# Editing a minibinder against a UBC core domain

The target, a UBC core domain-containing protein from Eumetazoa: MSGIALSRLSQERKAWRKDHPFGFVAVPTKNPDGTMNLMNWECAIPGKKGTLWEGGLYKLRMLFKDDYPSSPPKCKFEPPIFHPNVYPSGTVCLSILEEDKDWRPRLPHTRISIIVQIKQLIYKPNDNANRMDYEKRVRAQAKKFAPT

The starting binder, a 64-residue minibinder: NDDDEDWTALEDRQLFEVAVIWVKMPIKQAIREVRKIIKDPKLSPSFKKYLRKELKEYIKENSQ

Predicted starting complex, target first:
């Protein structure tokens, strides 16, 4: 396990605590021995008021590899959400999350940038190939993901 | 330096409960509930400072 990855993720936790998008949550999980696991984060993205996503709380897991920040994290909605850039498994499909495309390992606050870009993606209107069906499914999803 | 103190596991779990409040509750009720959490003496000053910042932003976004 690289000390670079742990050092960078520790810095990103401190930065997240100081500044992040309103209402978003990103918290490291625990290892089996009860210590903090900086390689596995539980996140929550709130549906923005005034959008079709309103009322839902969309949970996301971020999984980092030992060579972070050279490689991007895997980002997965658990449970999966319906979105054009989310596979049926819940895995986020974005070029910024692909090492050989738009991943930028040297940017400060990379985790914050990833979550901000996922936020912007989720809140953007869909292309209009099947707009009415898309909007119906998103509204139904927001009700399903309303927290208990 | 209280601002650099890491949050406890309890405080991290509290973040998910606050996210639920923001999403689920009517605006006035959400404000009241978060103000109650801010008054809890068991929470650190650093975490309460964060919650006050979040509450100010919530009020600003929902007063238009």
């Amino acid at each position: 396990m690289s000390g670079i990855a742990l050092s960078r993720l520790s810095q990103e936790r401190k930065a997240w605590r100081k500044d992040h998008p309103f209402g978003f949550v990103a918290v490291p999980t625990k290892n089996p021995d009860g210590t903090m696991n900086l390689m596995n984060w539980e996140c929550a993205i709130p549906g923005k008021k005034g959008t079709l996503w309103e009322g839902g709380l969309y949970k996301l897991r971020m999984l980092f590899k030992d060579d972070y920040p050279s490689s991007p994290p895997k980002c997965k909605f658990e449970p999966p959400i319906f979105h054009p850039n989310v596979y049926p498994s819940g895995t986020v499909c974005l070029s910024i999350l692909e090492e050989d495309k738009d991943w930028r390992p040297r940017l400060p606050h990379t985790r914050i940038s990833i979550i901000v870009q996922i936020k912007q993606l989720i809140y953007k209107p869909n292309d209009n190939a099947n707009r009415m069906d898309y909007e119906k499914r998103v509204r139904a999803q927001a009700k399903k993901f309303a927290p208990t | 330096n209280d601002d650099d103190e890491d949050w406890t596991a309890l405080e991290d779990r509290q973040l998910f409960e606050v996210a639920v409040i923001w999403v689920k509750m009517p605006i006035k009720q959400a404000i009241r509930e978060v103000r109650k959490i801010i008054k809890d003496p068991k929470l650190s000053p650093s975490f309460k400072k964060y919650l006050r910042k979040e509450l100010k932003e919530y009020i600003k976004e929902n007063s238009q």

The site spanned a target helix bearing Arg13, Lys14, Arg17 and Lys18, a loop with His20 and Phe22, and a strand surface around Val25, Ala44 and Leu57. The binder met it with its N-terminal loop and helices 1 and 3.

All structures and binding outcomes here were predicted, and none was measured. Each trial edited the best design so far, called the baseline.

## Helix 1 and its flanks

Trial 1 was Asp3→Phe/Val20→Ala. Loop residue Asp3 had grazed target Arg17, and Val20 in helix 1 had rested on target Pro147. Predicted affinity rose, and this became the baseline. Phe3 lay against target Lys18, while Ala20 still reached Pro147. The ring may have covered the lysine's hydrocarbon stem, though neither edit was tested alone.

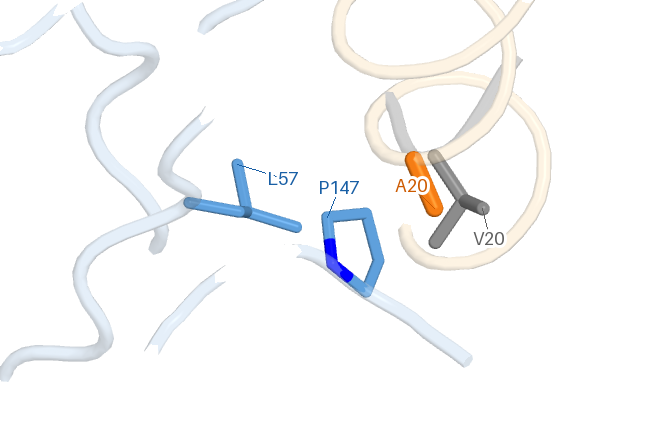
Val20→Ala near target Leu57 and Pro147, with the old side chain gray, the new one orange and target residues blue. Only one of the repeated predictions is pictured each time, with dashes for its possible hydrogen bonds; the description keeps to bonds found in a majority of the models.

Trial 2 was Trp7→Glu/Ala19→Met. Trp7 had leaned on target Arg17, and Ala19 on target Leu57. Modelled affinity was lower than the baseline's. Glu7 found no lasting partner, Met19 reached target Phe24, Val25 and Pro46, and the binder shifted, separating its Trp22 from target Phe22. Methionine's length or the missing tryptophan could have unseated it.

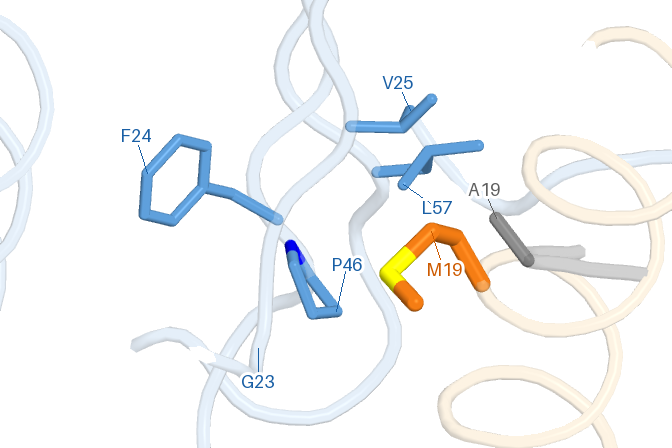
Ala19→Met with target Phe24, Val25, Pro46 and Leu57.

Trial 3 was Val23→Tyr/Tyr58→Val. Val23 had nestled against target Pro46, Gly55 and Gly56, and Tyr58 in helix 3 against target Phe22. Predicted affinity was severely compromised. No reliable placement emerged. Tyrosine was probably too large for a spot so near the target backbone, although removing the ring at 58 may also have mattered.

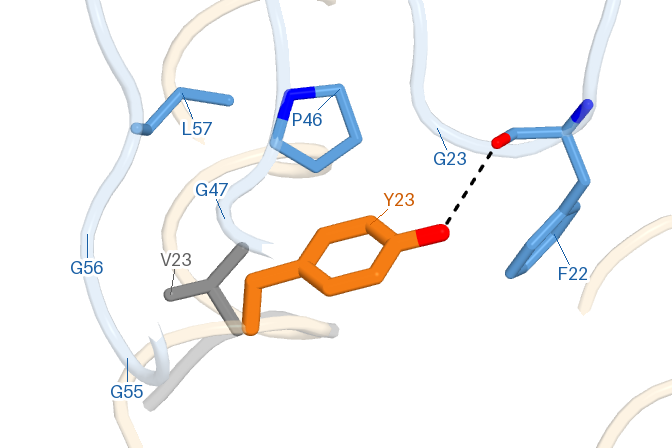
Val23→Tyr with target Pro46, Gly55 and Gly56.

Trial 4 was Asp6→Glu, where the aspartate had only brushed target Arg13 and Met36. The computed change in binding was negligible. Glu6 formed salt bridges with target Arg13 and Arg17 and touched Met36, but exposed ion pairs compete with water and perhaps added little.

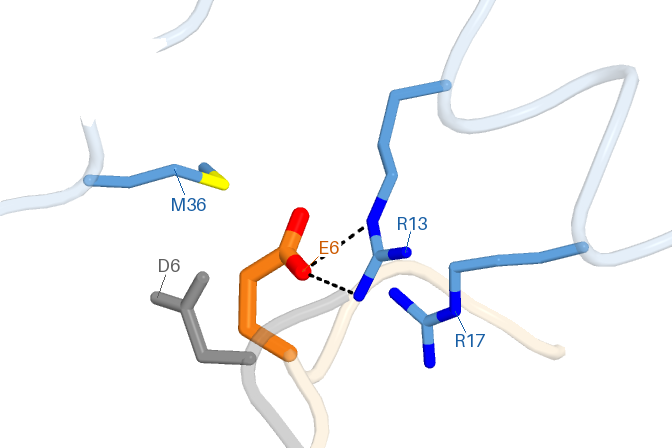
Asp6→Glu with target Arg13, Arg17 and Met36.

Trial 5 was Phe16→Pro/Asn62→Leu. Phe16 had covered target Val25, Val27, Glu42 and Ala44, and Asn62 had hydrogen-bonded to target Lys49. The variant was expected to bind far less tightly. Its position on the target was uncertain. Proline removed a broad ring and likely disrupted helix 1, while leucine could not replace the hydrogen bond.

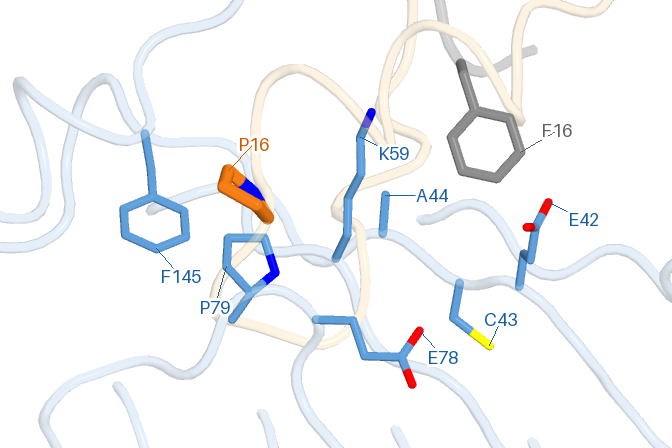
Phe16→Pro, laid onto the earlier design's pose, with target Glu42, Cys43 and Ala44.

Trial 6 was Trp22→Phe/Tyr50→Pro. Trp22 had lain against target Phe22, and Tyr50 had touched and hydrogen-bonded to target His20. Predicted affinity fell. The binder's new phenylalanine kept the ring contact and made a backbone hydrogen bond to target Lys49, but Pro50 merely skimmed target Arg17 and Lys18. A smaller ring or a proline-strained helix 3 could explain the drop.

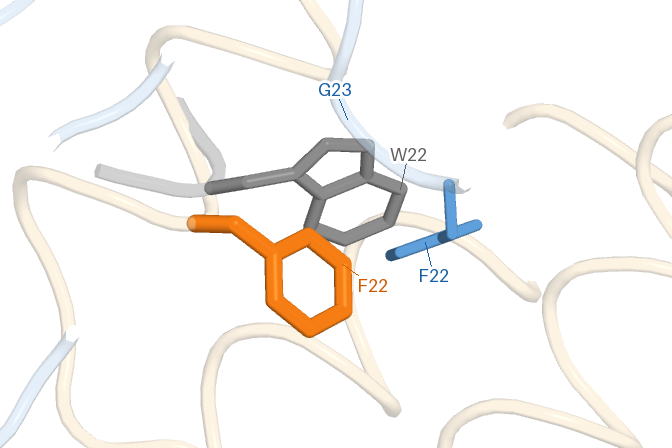
Binder Trp22→Phe with target Phe22 and Gly23.

Trial 7 was Leu15→Phe/Phe16→Arg. Both original residues had touched target Val25, with Phe16 extending across the neighbouring strand. Modelled affinity was far lower. The binder had no dependable docking position. Arginine plausibly put charge on a largely nonpolar patch, and Phe15 may have crowded it.

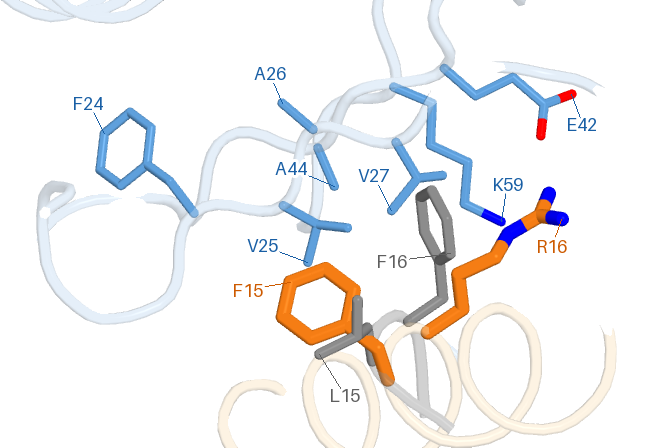
Leu15→Phe/Phe16→Arg, laid onto the earlier design's pose, with target Val25, Val27, Glu42 and Ala44.

Trial 8 was Ala19→Ser/Ala20→Thr, at the alanines touching target Leu57 and Pro147, respectively. The pair reduced predicted affinity. Ser19 kept its contact and hydrogen-bonded to the backbone of target Gly23, while Thr20 only grazed Leu57. Hydroxyl groups probably suited this greasy surface poorly, and both residues favor helices less than alanine does.

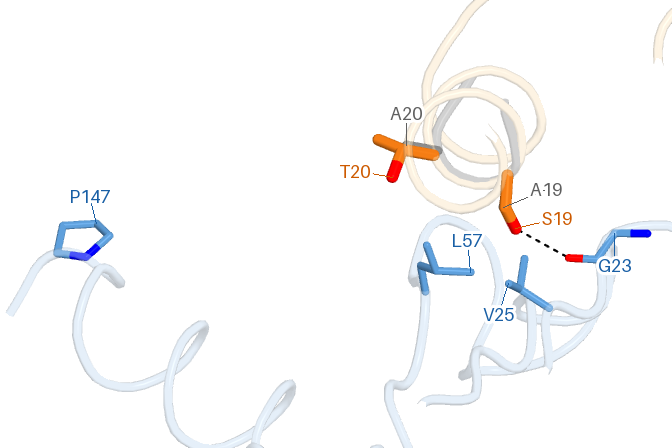
Ala19→Ser/Ala20→Thr with target Gly23, Leu57 and Pro147.

## The target's His20 loop and its neighbours

Trial 9 was Trp22→Arg, replacing the ring beside target Phe22. The computed change in binding was a decrease. Arg22 still touched that residue, but binder Phe3 left target Lys18. This lone edit suggested that tryptophan's broad face offered something arginine could not.

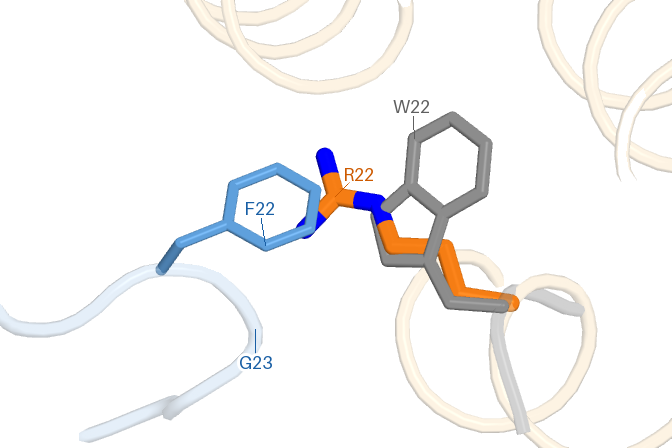
Binder Trp22→Arg with target Phe22 and Gly23.

Trial 10 was Asp4→Asn/Tyr50→His. Asp4 had been at the fringe of target Arg17, and Tyr50 hydrogen-bonded to target His20. The variant was expected to bind about as well as the baseline, which stayed. Asn4 had no stable contact, and His50 only brushed target Arg17 and His20. Binder Asp6 and Asp12 gained salt bridges to target Arg17 and Arg13, possibly compensating.

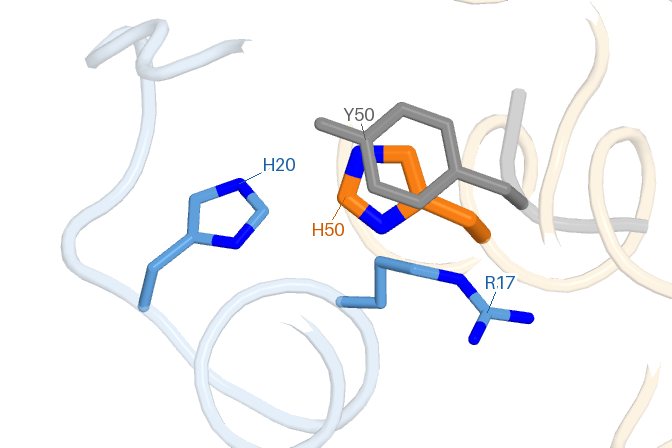
Tyr50→His with target Arg17 and His20.

Trial 11 was Asp6→Asn/Val23→Phe. Asp6 had lightly touched target Arg13 and Met36, and Val23 had sat against target Pro46, Gly55 and Gly56. Predicted affinity dropped sharply. No trustworthy complex formed. As in trial 3, a ring at 23 seemed the likely obstacle, though it was again not isolated.

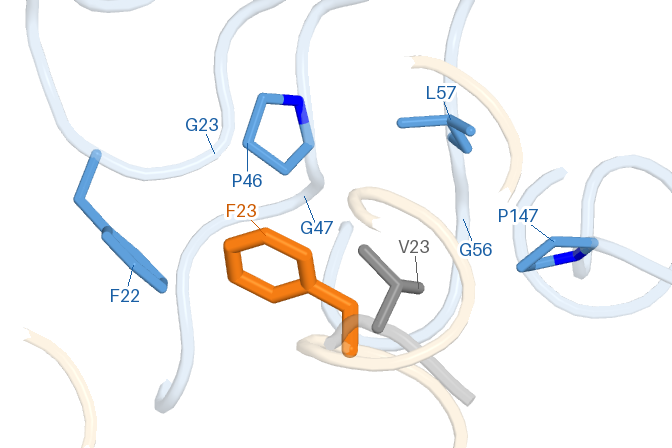
Val23→Phe with target Pro46, Gly56 and Leu57.

## The target's basic helix and Lys30

Trial 12 was Asp12→Asn. This helix 1 aspartate had touched target Val27 and formed a salt bridge with target Lys30. Modelled affinity was higher, and the edit joined the baseline. Asn12 kept the Val27 contact, binder Asp6 took over Lys30, and binder Asp4 gained a backbone hydrogen bond to target Arg13. A neutral side chain may have been easier to accommodate beside valine.

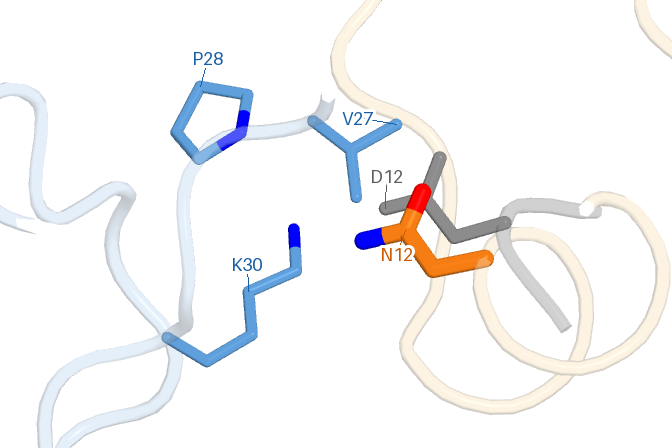
Asp12→Asn with target Val27, Pro28 and Lys30.

Trial 13 was Asp4→Gln/Tyr50→Phe. Asp4 now had that backbone bond and a salt bridge to target Lys14, while Tyr50 still hydrogen-bonded to target His20. Predicted affinity was compromised. Gln4 and Phe50 stayed against Lys14 and His20 but lost those polar bonds. The losses may have added up, since trial 10 had tolerated giving up the tyrosine's bond.

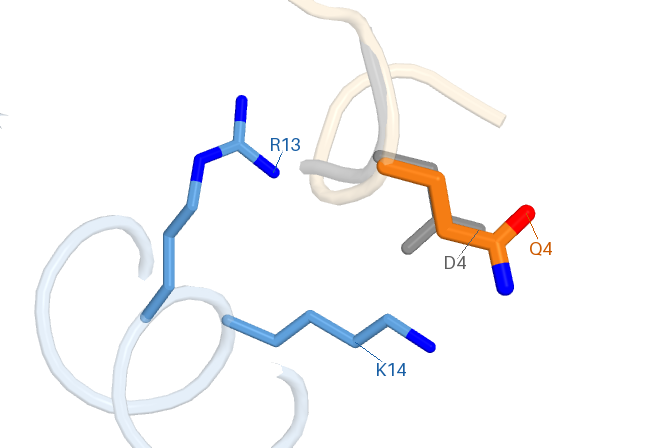
Asp4→Gln with target Arg13 and Lys14.

Trial 14 was Lys53→Arg/Glu61→Arg, both in helix 3. Lys53 had barely reached target Lys18, and Glu61 had no regular partner. The computed change in binding was an increase, and both edits were carried forward. Arg53 hydrogen-bonded to the backbones of target Arg17 and Lys18, and Arg61 lay against target Phe22. Arginine's flat, charged tip suits both backbone carbonyls and aromatic rings, so either edit could have helped.

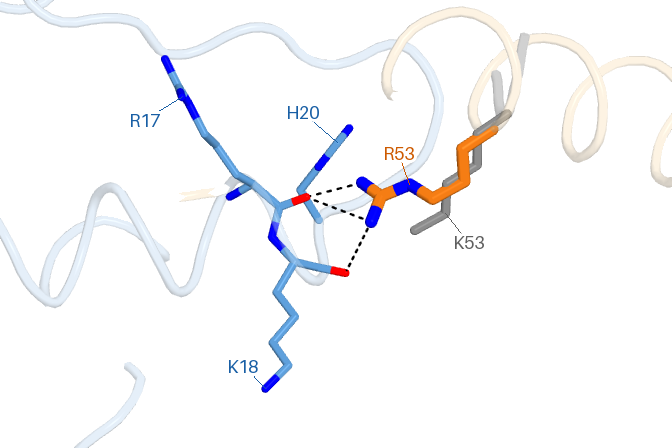
Lys53→Arg with target Arg17, Lys18 and His20.

Trial 15 was Asp4→Asn/Ala9→Arg. Asp4 had engaged target Arg13 and Lys14, and Ala9 in helix 1 had grazed target Lys30. The variant was expected to match the baseline's affinity and was set aside. Asn4 kept the backbone bond without the salt bridge, and Arg9 touched Lys30 and hydrogen-bonded to the backbone of target Asn31. Binder Phe3 lost target Lys18, so gains and losses may have cancelled.

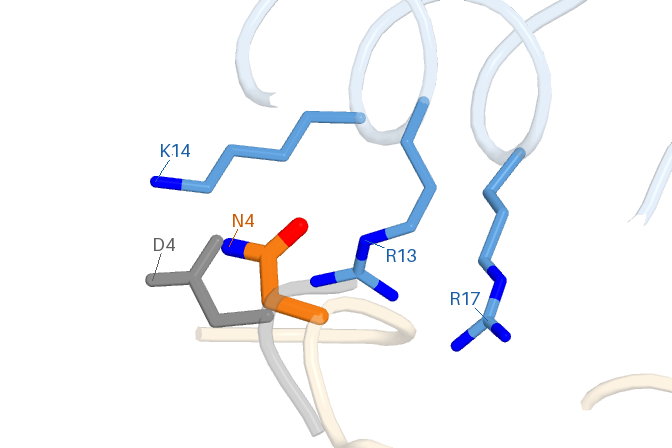
Asp4→Asn with target Arg13, Lys14 and Arg17.

Trial 16 was Asp4→Ser/Asn12→His, changing the partners of target Arg13 and Lys14 and of target Val27. Predicted affinity hardly moved, leaving the baseline in place. Ser4 retained the backbone bond to Arg13, and His12 still touched Val27. The salt bridge to Lys14 again appeared dispensable.

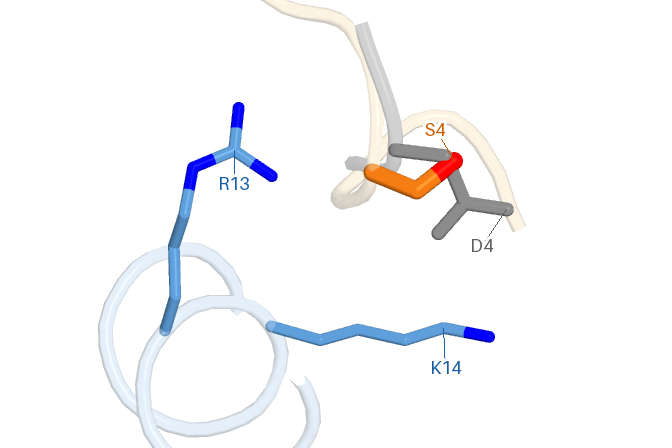
Asp4→Ser with target Arg13 and Lys14.

Trial 17 was Asp6→Pro. Asp6 had paired with target Lys30 and rested on target Met36. Modelled affinity was similar, and the edit was not kept. Pro6 only skimmed target Arg13, Arg17 and Lys30, and binder Glu5 lost its backbone bond to Arg13. As in trial 4, salt bridges from this position seemed to matter little.

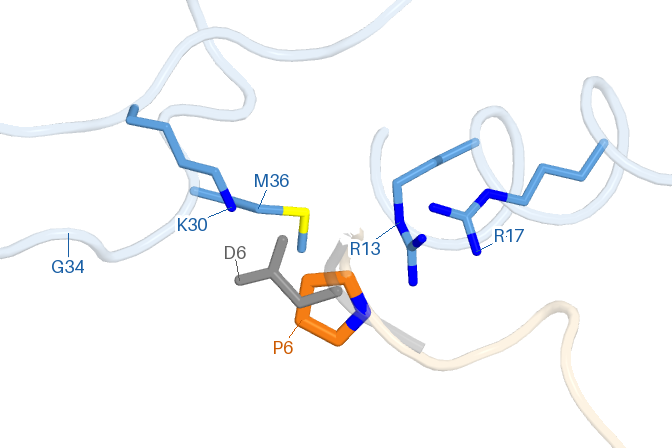
Asp6→Pro with target Arg13, Lys30 and Met36.

## The whole interface

The best design came from trial 14 and carried Asp3→Phe/Asp12→Asn/Val20→Ala/Lys53→Arg/Glu61→Arg. It was predicted to bind far better than the start, with a confidently modelled interface.

Its sequence: NDFDEDWTALENRQLFEVAAIWVKMPIKQAIREVRKIIKDPKLSPSFKKYLRRELKEYIKRNSQ

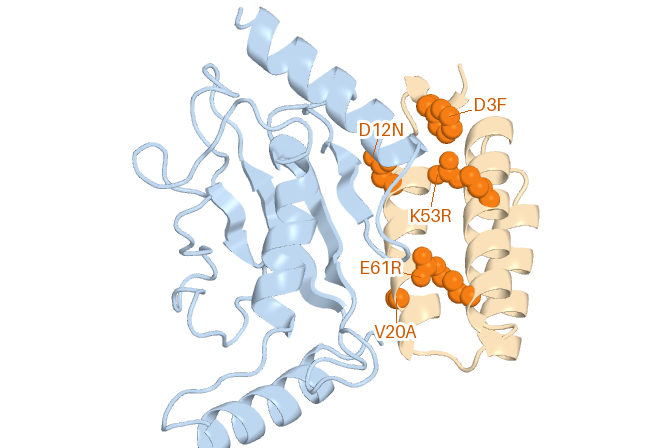
The final complex, with the target pale blue, the binder pale orange and side chains that differ from the start as orange spheres.

The predictions favored a closely fitting, nonpolar face on helix 1: Phe16 across target Val25, Val27 and Ala44, alanines at 19 and 20 against target Leu57 and Pro147, and compact Val23 beside target Pro46. Beside target Val27, they preferred neutral Asn12 to aspartate, and histidine appeared acceptable.

Around target Phe22, the favored design placed Trp22, Tyr58 and Arg61. It met target His20 with Tyr50, and the basic helix with Phe3, Trp7 and the backbone-binding Arg53. Loop positions 4 and 6 accepted several side chains, and their salt bridges counted for little.

The predictions disfavored arginine at 22 and, with the caveat that these came in paired edits, rings at 23, proline or arginine at 16, proline at 50, methionine at 19, and hydroxyl groups at 19 and 20.